An antibody Fv against the protein component of ribonuclease P

The surface covered by this antibody Fv was mostly helical. It lay on the protein component of ribonuclease P from Pseudomonadota, and took in a long helix near the C-terminus, the tail beyond it, and a shorter helical stretch nearby with its adjoining loop.

Target sequence: MKMNSPGDFTRVFRQGKRTGGGGLTILSVENSVGHPRLGLAIAKKHLKLASQRNRVKRIIRESFRQHQSALSNIDIVVLSRPDISQRDSSQLWAALERHWLTVVAQWQTS

Starting Fv: VH: EVKLQQSGAELVKPGASVKLSCTASGFSISEFIMHWVKQRPGQGLEWIGRIFPDDLETKYDPKFQGKATITVDMYSNIAYLRLTSLTSEDTAVYYCGRIRISGSGTLWGAGTTVTVSS VL: DIELTQSPSSVPVTLGESVSISCRSSTSLSLSNGSSLLYWFLQRPGQSPQLLIYYASKLASGVSDRFSGSGSGTDFTLRISRVEAGDFGVYYCLQYGLNSTTFGSGTKLEIK

Computed backbone of the complex, before any changes:
């Protein structure tokens, strides 16, 4: 499920918990809509070719789809980091798996 | 065809070290978190540890700190488990595996038997 | 730090009967939405483990719907309806997390 509102992005940027590495930064915050939502900010300054940005976005969206059940009630924004140009598809998949573990740990109740 | 092929049985002396291998076919280990598991004869499964492929950081169950070392060779597509200072307590079957949060693609090798005999 | 205690340690079952296996965690495994990274595996004699249930209640691909998982927080249950010969072996719960991964103590399902 997709974030479409500028206000939703602003809330995540202001209040989100952060995890970084593997060419990506993930911000996350609880939501009240009952399902996970994903926003992407893959910067042209980090990946000059549109095809490169689309490949990265496709990997992120597919990884998010596979993990939606674990990410319920969380708004997520995935940002590119400067070193993303040095990462191949396998490295991005691995980084995302680790990031999802981190996000669920950040929002685990006790 | 996606599989994990583990090295053959090992018979080793107390005090020695052994290095077990786990070769991935049909996928790249650089995409997955790799795990190792121990099972002594007649006993339950014990998680040893795992290696994160993005930065090669490892995590171990406290019982295996100092006993086990997990590494990978991304070029050869092999995960390794090194066990040191072997005792009879290390006699076990050792499994490598990949486990994903979503459950899909969970995969185990057939195991490697290590026997430590005096 | 997380310990998973299963009960019973073994249970004799007649073919066609239903059975429940318990897994109790020393700390809550709940995520913000109430789901948990709690998994169930079956290990048949001489075999590697086979995944049955993930997210505490989701059935793994290719696994019979005679298996079901339930529970949240610290208490989880695996149910097996109409036990068949292929169901005998040892059942393990597993918690999967960033800081630790832990197998439960195991429950042996054996023919009565």
């Amino acid at each position: 499920m997709k974030m479409n509102s500028p206000g939703d992005f602003t809330r995540v940027f202001r209040q989100g918990k952060r995890t970084g590495g593997g060419g990506l930064t993930i911000l996350s915050v609880e939501n009240s809509v009952g399902h996970p939502r994903l926003g992407l900010a893959i910067a042209k300054k980090h990946l000059k070719l549109a095809s490169q940005r689309n490949r990265v976005k496709r990997i992120i969206r597919e990884s998010f789809r596979q993990h939606q059940s674990a990410l319920s009630n969380i708004d997520i924004v995935v940002l590119s980091r400067p070193d993303i140009s040095q990462r191949d598809s396998s490295q991005l998949w691995a980084a995302l798996e680790r990031h999802w573990l981190t996000v669920v740990a950040q929002w685990q109740t006790s | 065809e996606v599989k994990l092929q583990q090295s053959g049985a090992e018979l080793v002396k107390p005090g020695a070290s052994v290095k077990l291998s786990c070769t991935a076919s049909g996928f790249s280990i650089s995409e997955f978190i790799m795990h190792w598991v121990k099972q002594r004869p007649g006993q339950g499964l014990e998680w040893i540890g795992r290696i994160f492929p993005d930065d090669l950081e490892t995590k171990y169950d406290p019982k295996f700190q100092g006993k086990a070392t997990i590494t990978v060779d991304m070029y050869s597509n092999i995960a390794y488990l090194r066990l040191t200072s072997l005792t009879s307590e290390d006699t076990a079957v050792y499994y490598c595996g990949r486990i994903r949060i979503s459950g899909s693609g969970t995969l185990w090798g057939a195991g490697t038997t290590v026997t430590v005999s005096s | 730090d997380i310990e998973l205690t299963q009960s019973p340690s073994s249970v004799p079952v007649t073919l066609g009967e239903s059975v429940s296996i318990s897994c109790r965690s020393s700390t809550s495994l709940s995520l913000s939405n109430g789901s948990s990274l709690l998994y169930w595996f079956l290990q048949r004699p001489g075999q590697s483990p086979q995944l049955l249930i993930y997210y505490a209640s989701k059935l793994a691909s290719g696994v019979s719907d005679r298996f079901s998982g339930s529970g949240s927080g610290t208490d989880f249950t695996l149910r097996i309806s109409r036990v068949e010969a292929g169901d005998f072996g040892v059942y393990y719960c597993l918690q999967y997390g960033l800081n630790s991964t832990t197998f439960g103590s195991g429950t042996k399902l054996e023919i009565k």

Binder residues carry the prefix H: for the heavy chain or L: for the light chain, and target residues have no prefix. Numbering is sequential along each chain and follows no antibody scheme. All structures and all effects on binding were computed, not measured. Each variant was compared with its parent, the best design up to that point.

Variant 1. The swap H:I101R was expected to weaken the complex greatly. In the parent, this CDR-H3 isoleucine lay against H67, E97, W100 and L101, and its backbone formed a hydrogen bond to E97. With arginine, the complex could not be modelled reliably. A long, charged side chain was probably a poor match for a largely nonpolar site, even with the acidic E97 nearby. Isoleucine stayed.

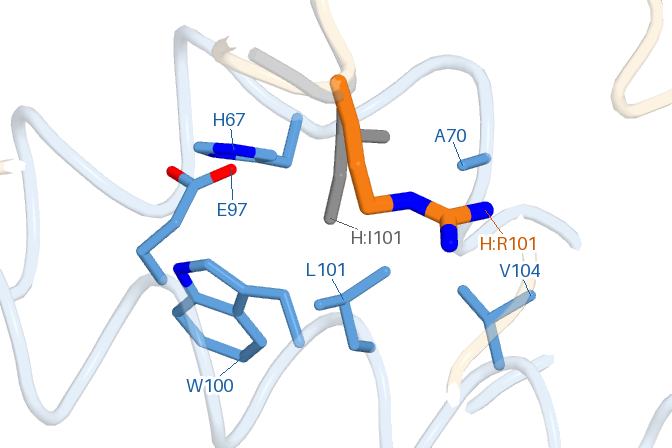
The swap H:I101R among H67, E97, W100 and L101, with the old side chain in gray, the new one in orange and target residues in blue. Dashes in these pictures mark polar contacts in a single prediction; only those that persist from model to model count as bonds in the text.

Variant 2. Against the parent, the variant with H:E57Q and L:Y55L won on predicted affinity. In CDR-H2, the glutamate had formed a salt bridge with R98, whereas glutamine found no lasting partner. In CDR-L2, leucine covered S69 and A70 as tyrosine had. Elsewhere, H:E31 gained contact with W93, H:F52 with L101 and H:D54 with A94, while H:I101 lost its hold on E97. The added packing may have outweighed the losses, but neither swap could be credited alone. Both were carried forward.

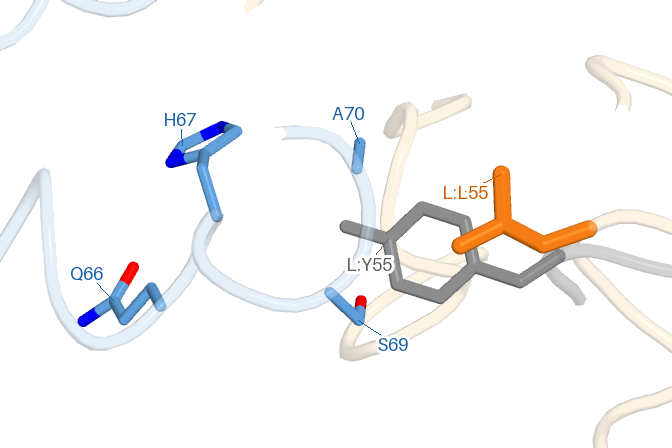
The swap L:Y55L beside Q66, H67, S69 and A70.

Variant 3. Where H:D54R was made, predicted affinity fell steeply. The CDR-H2 aspartate had rested against A94, A95 and R98 and formed a salt bridge with the last of these. The variant gave no trustworthy model of the complex. Reversing the charge presumably turned attraction to R98 into repulsion and crowded the helix, and the swap was dropped.

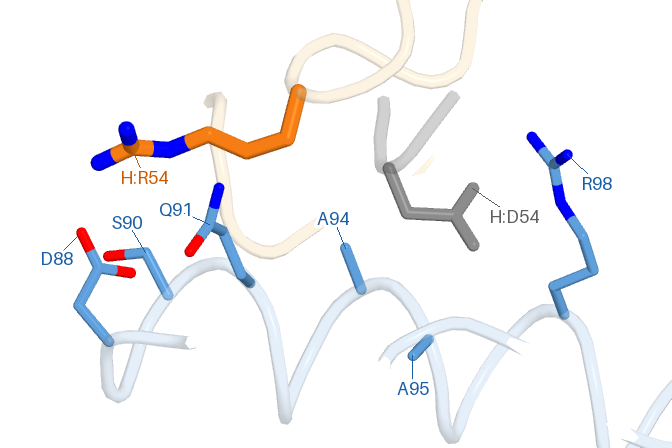
The swap H:D54R near A94, A95 and R98.

Variant 4. Together, H:S30E and H:D54N were expected to weaken the complex. The CDR-H1 serine had only grazed S90 and A94, and glutamate brought a negative charge close to D88. Asparagine, similar to aspartate in shape but neutral, lost the salt bridge to R98 and kept only faint contact with the helix. Among other shifts, H:Q57 gained a hydrogen bond to R98 and H:R100 lost its salt bridge with E97. Either change of charge could have caused the decline, and neither was kept.

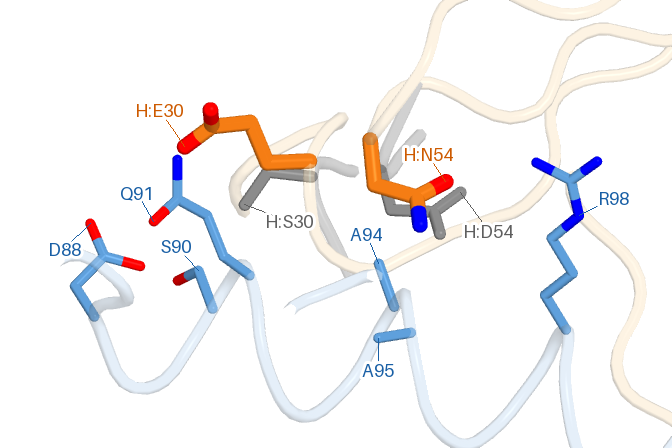
The swaps H:S30E and H:D54N with D88, S90, A94, A95 and R98.

Variant 5. Against the parent, the L:L98F variant lost on predicted affinity. The CDR-L3 leucine had touched L101, T102 and A105, but phenylalanine no longer reached A105. H:S102 also lost a hydrogen bond to the backbone of Q66, although the backbone of H:I101 regained its bond to E97. The flat ring seemed to follow the helix surface less well than the branched leucine, which was retained.

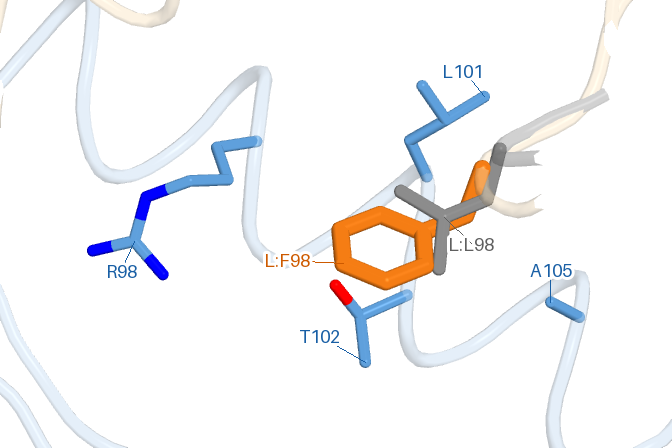
The swap L:L98F beside R98, L101, T102 and A105.

Variant 6. Where H:S30A was made, predicted affinity climbed. Alanine skimmed S90 and A94 just as serine had, so the contacts did not explain the gain. One possibility was that a hydroxyl with no partner on the target was a liability at this edge of the interface. The variant became the parent.

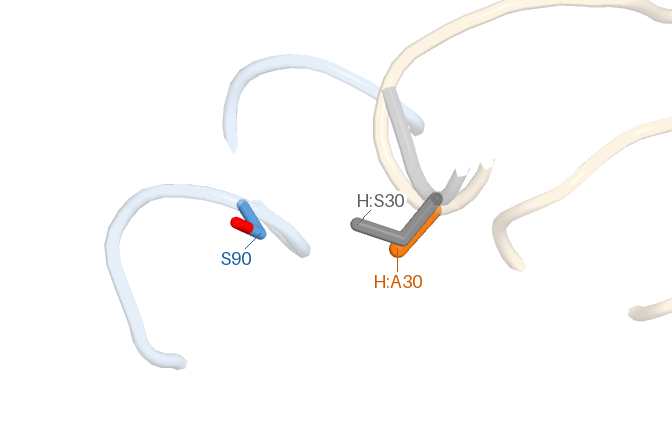
The swap H:S30A near S90.

Variant 7. The pair H:I101L and L:N33H was expected to strengthen the complex. Leucine kept the isoleucine's contacts with H67, W100 and L101 and added A70 and V104. It branches one carbon farther from the backbone, which may have let the same volume fit better between the helices. In CDR-L1, histidine gave up the asparagine's contacts with S72, stayed against N73 and bonded to it through its own backbone. Hydrogen bonds also appeared from H:S102 to S69 and from L:S28 to T109, while L:L37 left V104. Both swaps were carried forward, their separate contributions unknown.

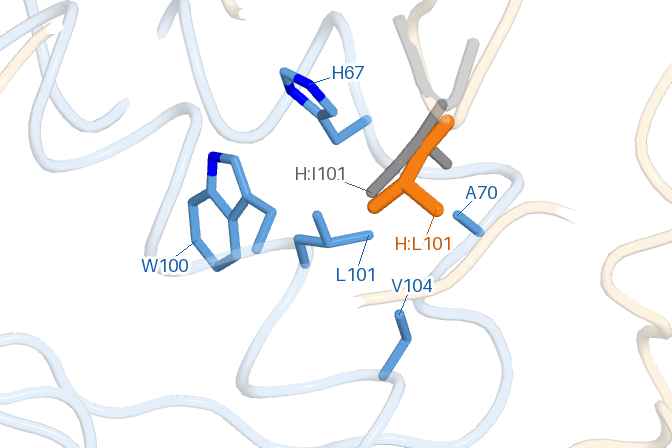
The swap H:I101L among H67, A70, W100, L101 and V104.

Variant 8. Against the parent, the H:S102P variant roughly tied on predicted affinity. The serine's hydrogen bond to S69 gave way to packing of the proline ring against Q66 and H67. The two kinds of contact appeared to be of similar worth here, and the parent kept its serine.

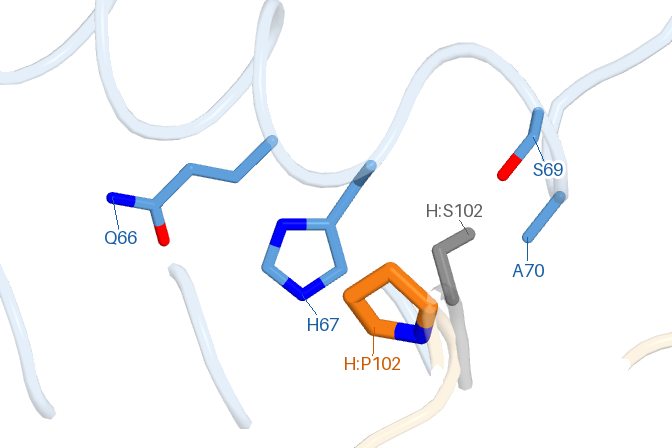
The swap H:S102P beside Q66, H67, S69 and A70.

Variant 9. Where H:A30L was made, predicted affinity declined. Despite its size, leucine made only the same glancing contact with S90 and A94. The hydrogen bonds from H:S102 to S69 and from L:S28 to T109 disappeared, while L:L37 returned to V104. Bulk at this edge may have shifted the Fv without adding useful packing of its own. Alanine stayed.

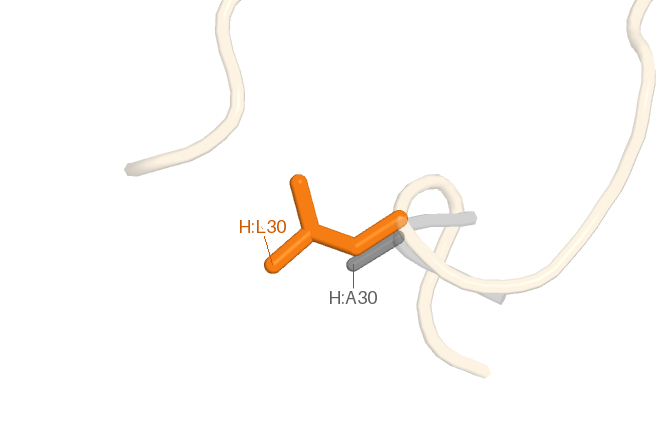
The swap H:A30L, with no target residue close enough to be drawn.

Variant 10. In combination, H:I33K and L:H33M were expected to weaken the complex severely. The CDR-H1 isoleucine had lain against E97 and L101. Lysine kept only L101 and formed no salt bridge with E97. Methionine preserved the histidine's contacts with N73 and spread onto L71, S72, I74 and W107, but H:P53 lost A94, H:D54 lost A95 and H:S102 lost its bond to S69. Heavy-chain losses may have outweighed the broader light-chain contact, though the swaps were not tested apart. Both were discarded.

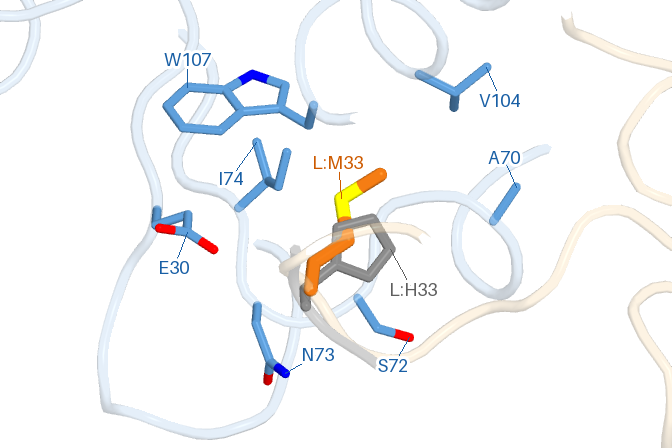
The swap L:H33M among S72, N73, I74 and W107.

Variant 11. Against the parent, the variant with H:L101M and L:L55Y lost on predicted affinity. Methionine held H67, W100 and L101 and made a backbone hydrogen bond to E97, but missed A70 and V104, much as the original isoleucine had. The restored tyrosine covered S69 and A70 like the leucine it replaced. H:E31, H:S102 and L:S28 lost hydrogen bonds, while L:S35 gained one. The result was consistent with a preference for leucine at either position or both, and both leucines stayed.

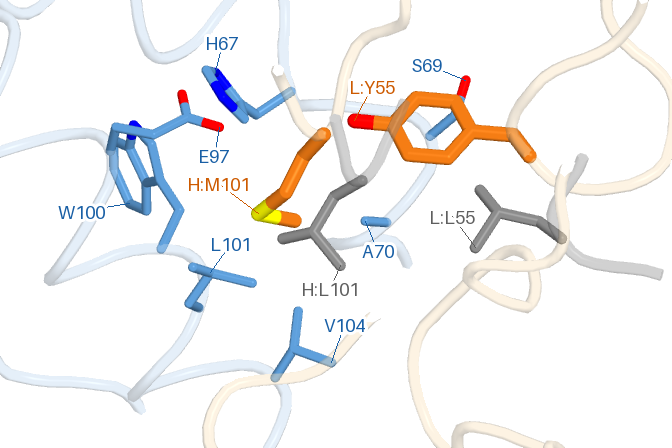
The swaps H:L101M and L:L55Y with H67, S69, A70, W100, L101 and V104.

Variant 12. Where H:F52Y and L:S30P were made, predicted affinity dropped sharply. The CDR-H2 phenylalanine had spanned R98 and L101, whereas tyrosine met only R98. The CDR-L1 serine had used its backbone to hydrogen-bond with T109, and proline merely leaned on Q108. Proline lacks an amide hydrogen and restricts the backbone, so it may have disrupted the pairing with the target's tail. The neighbouring L:S28 and L:L31 lost contacts too. Neither swap was isolated, and neither was kept.

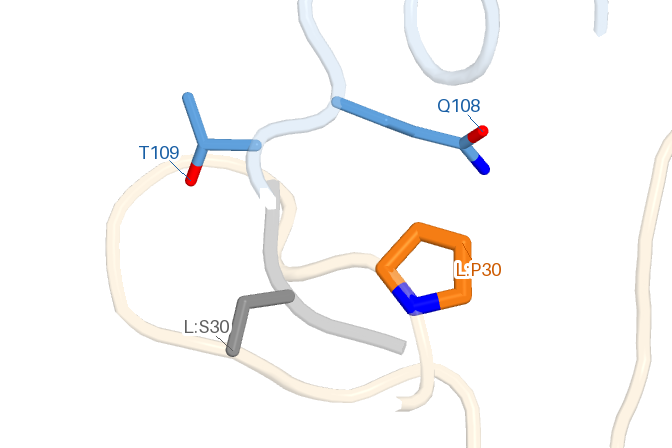
The swap L:S30P beside Q108 and T109.

Variant 13. Pairing H:F52Y with L:L55D was expected to weaken the complex greatly. Tyrosine again lost L101. Aspartate replaced the leucine's packing against S69 and A70 with a hydrogen bond to S69, while H:S102 lost its own bond to that residue. A second large loss cast suspicion on the tyrosine, but placing a carboxylate on a small uncharged patch could also have been costly. The parent stood.

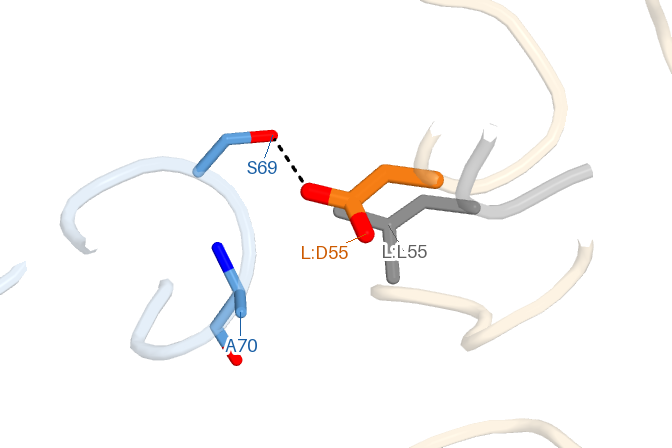
The swap L:L55D beside S69 and A70.

Variant 14. Against the parent, the variant with H:I33P and H:P53K lost heavily on predicted affinity. The new proline kept the isoleucine's contact with E97 but not with L101. Lysine, replacing a proline that had sat against A94, made no persistent contact, and L:L98 lost A105. Adding a proline to one loop and removing one from its neighbour may have reshaped both, besides giving up nonpolar contact. Both swaps were set aside.

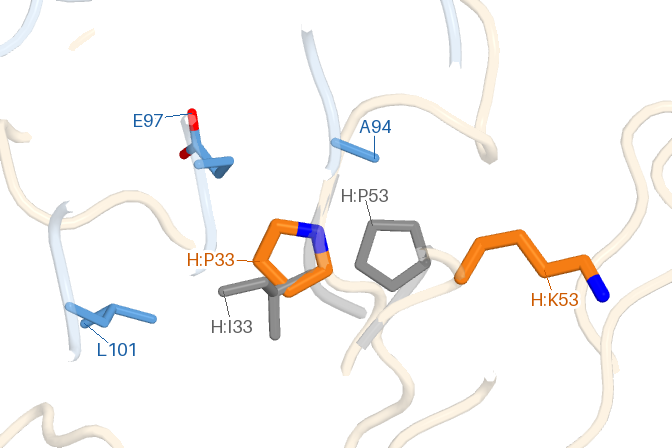
The swaps H:I33P and H:P53K with A94, E97 and L101.

Variant 15. Where L:S35G was made, predicted affinity was essentially preserved. The CDR-L1 serine had only brushed S69 and S72. Glycine made no lasting contact, and L:L37 regained V104. The serine side chain seemed to contribute little, but with no clear gain from removing it, the parent was retained.

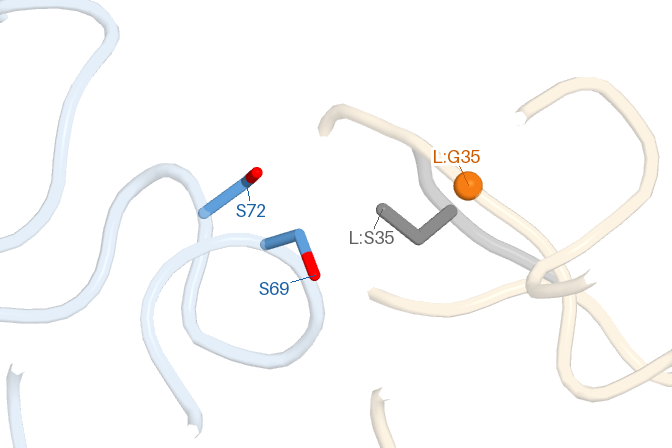
The swap L:S35G near S69 and S72.

Variant 16. Together, H:I33G and L:L55F were expected to leave the complex far weaker. Glycine lost the isoleucine's contacts with E97 and L101, while phenylalanine covered S69 and A70 as leucine had. The heavy-chain loops found new contacts with R87, A94 and E97, but H:E31 lost its bond to S90, H:P53 left A94 and H:D54 no longer lay against R98. This rearrangement suggested the missing isoleucine as the larger cause, without proving it. Neither swap was kept.

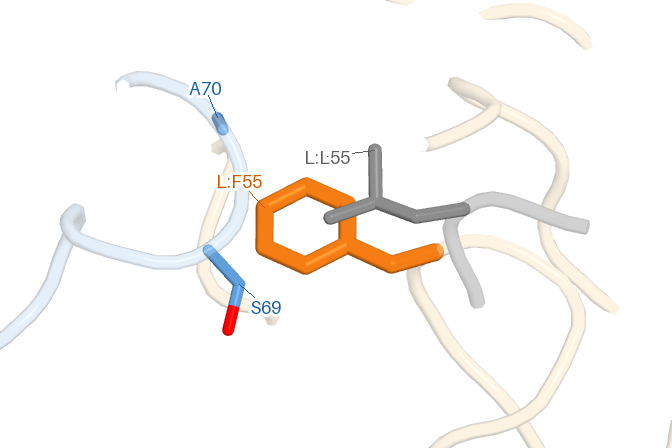
The swap L:L55F beside S69 and A70.

The best design overall was variant 7, which carried H:S30A, H:E57Q, H:I101L, L:N33H and L:Y55L. It was predicted to bind far better than the starting Fv, and its interface was modelled with confidence.

Final Fv: VH: EVKLQQSGAELVKPGASVKLSCTASGFSIAEFIMHWVKQRPGQGLEWIGRIFPDDLQTKYDPKFQGKATITVDMYSNIAYLRLTSLTSEDTAVYYCGRIRLSGSGTLWGAGTTVTVSS VL: DIELTQSPSSVPVTLGESVSISCRSSTSLSLSHGSSLLYWFLQRPGQSPQLLIYLASKLASGVSDRFSGSGSGTDFTLRISRVEAGDFGVYYCLQYGLNSTTFGSGTKLEIK

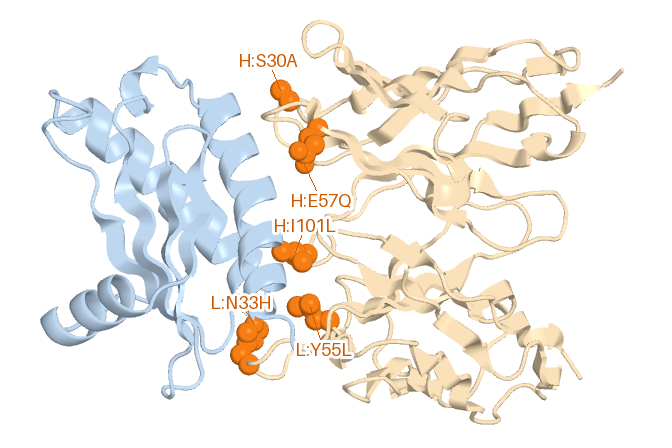
The whole final complex, with the target in pale blue, the binder in pale orange and the side chains that differ from the start as orange spheres.

For this target, the predictions favoured a nonpolar centre. H:L101 fitted among H67, A70, W100, L101 and V104, while H:I33, H:F52, L:Y96 and L:L98 gathered around the target's L101. Around that centre they favoured an acidic H:D54 facing R98, a small H:A30 at the edge, and a CDR-L1 backbone able to pair with W107 and T109. H:P53 on A94, L:L55 over S69 and A70, and L:H33 beside N73 also belonged to the preferred arrangement, although these positions, like H:I33 and H:F52, were changed only in paired swaps. H:S102 tolerated proline, L:S35 tolerated glycine, and the salt bridge from H:E57 appeared dispensable.

The predictions disfavoured arginine in the central site or opposite R98, a bulky replacement for H:A30, and phenylalanine in place of L:L98. With less certainty, they also argued against replacing H:I33, adding a hydroxyl to H:F52, putting a charge in place of L:L55, or introducing proline at L:S30.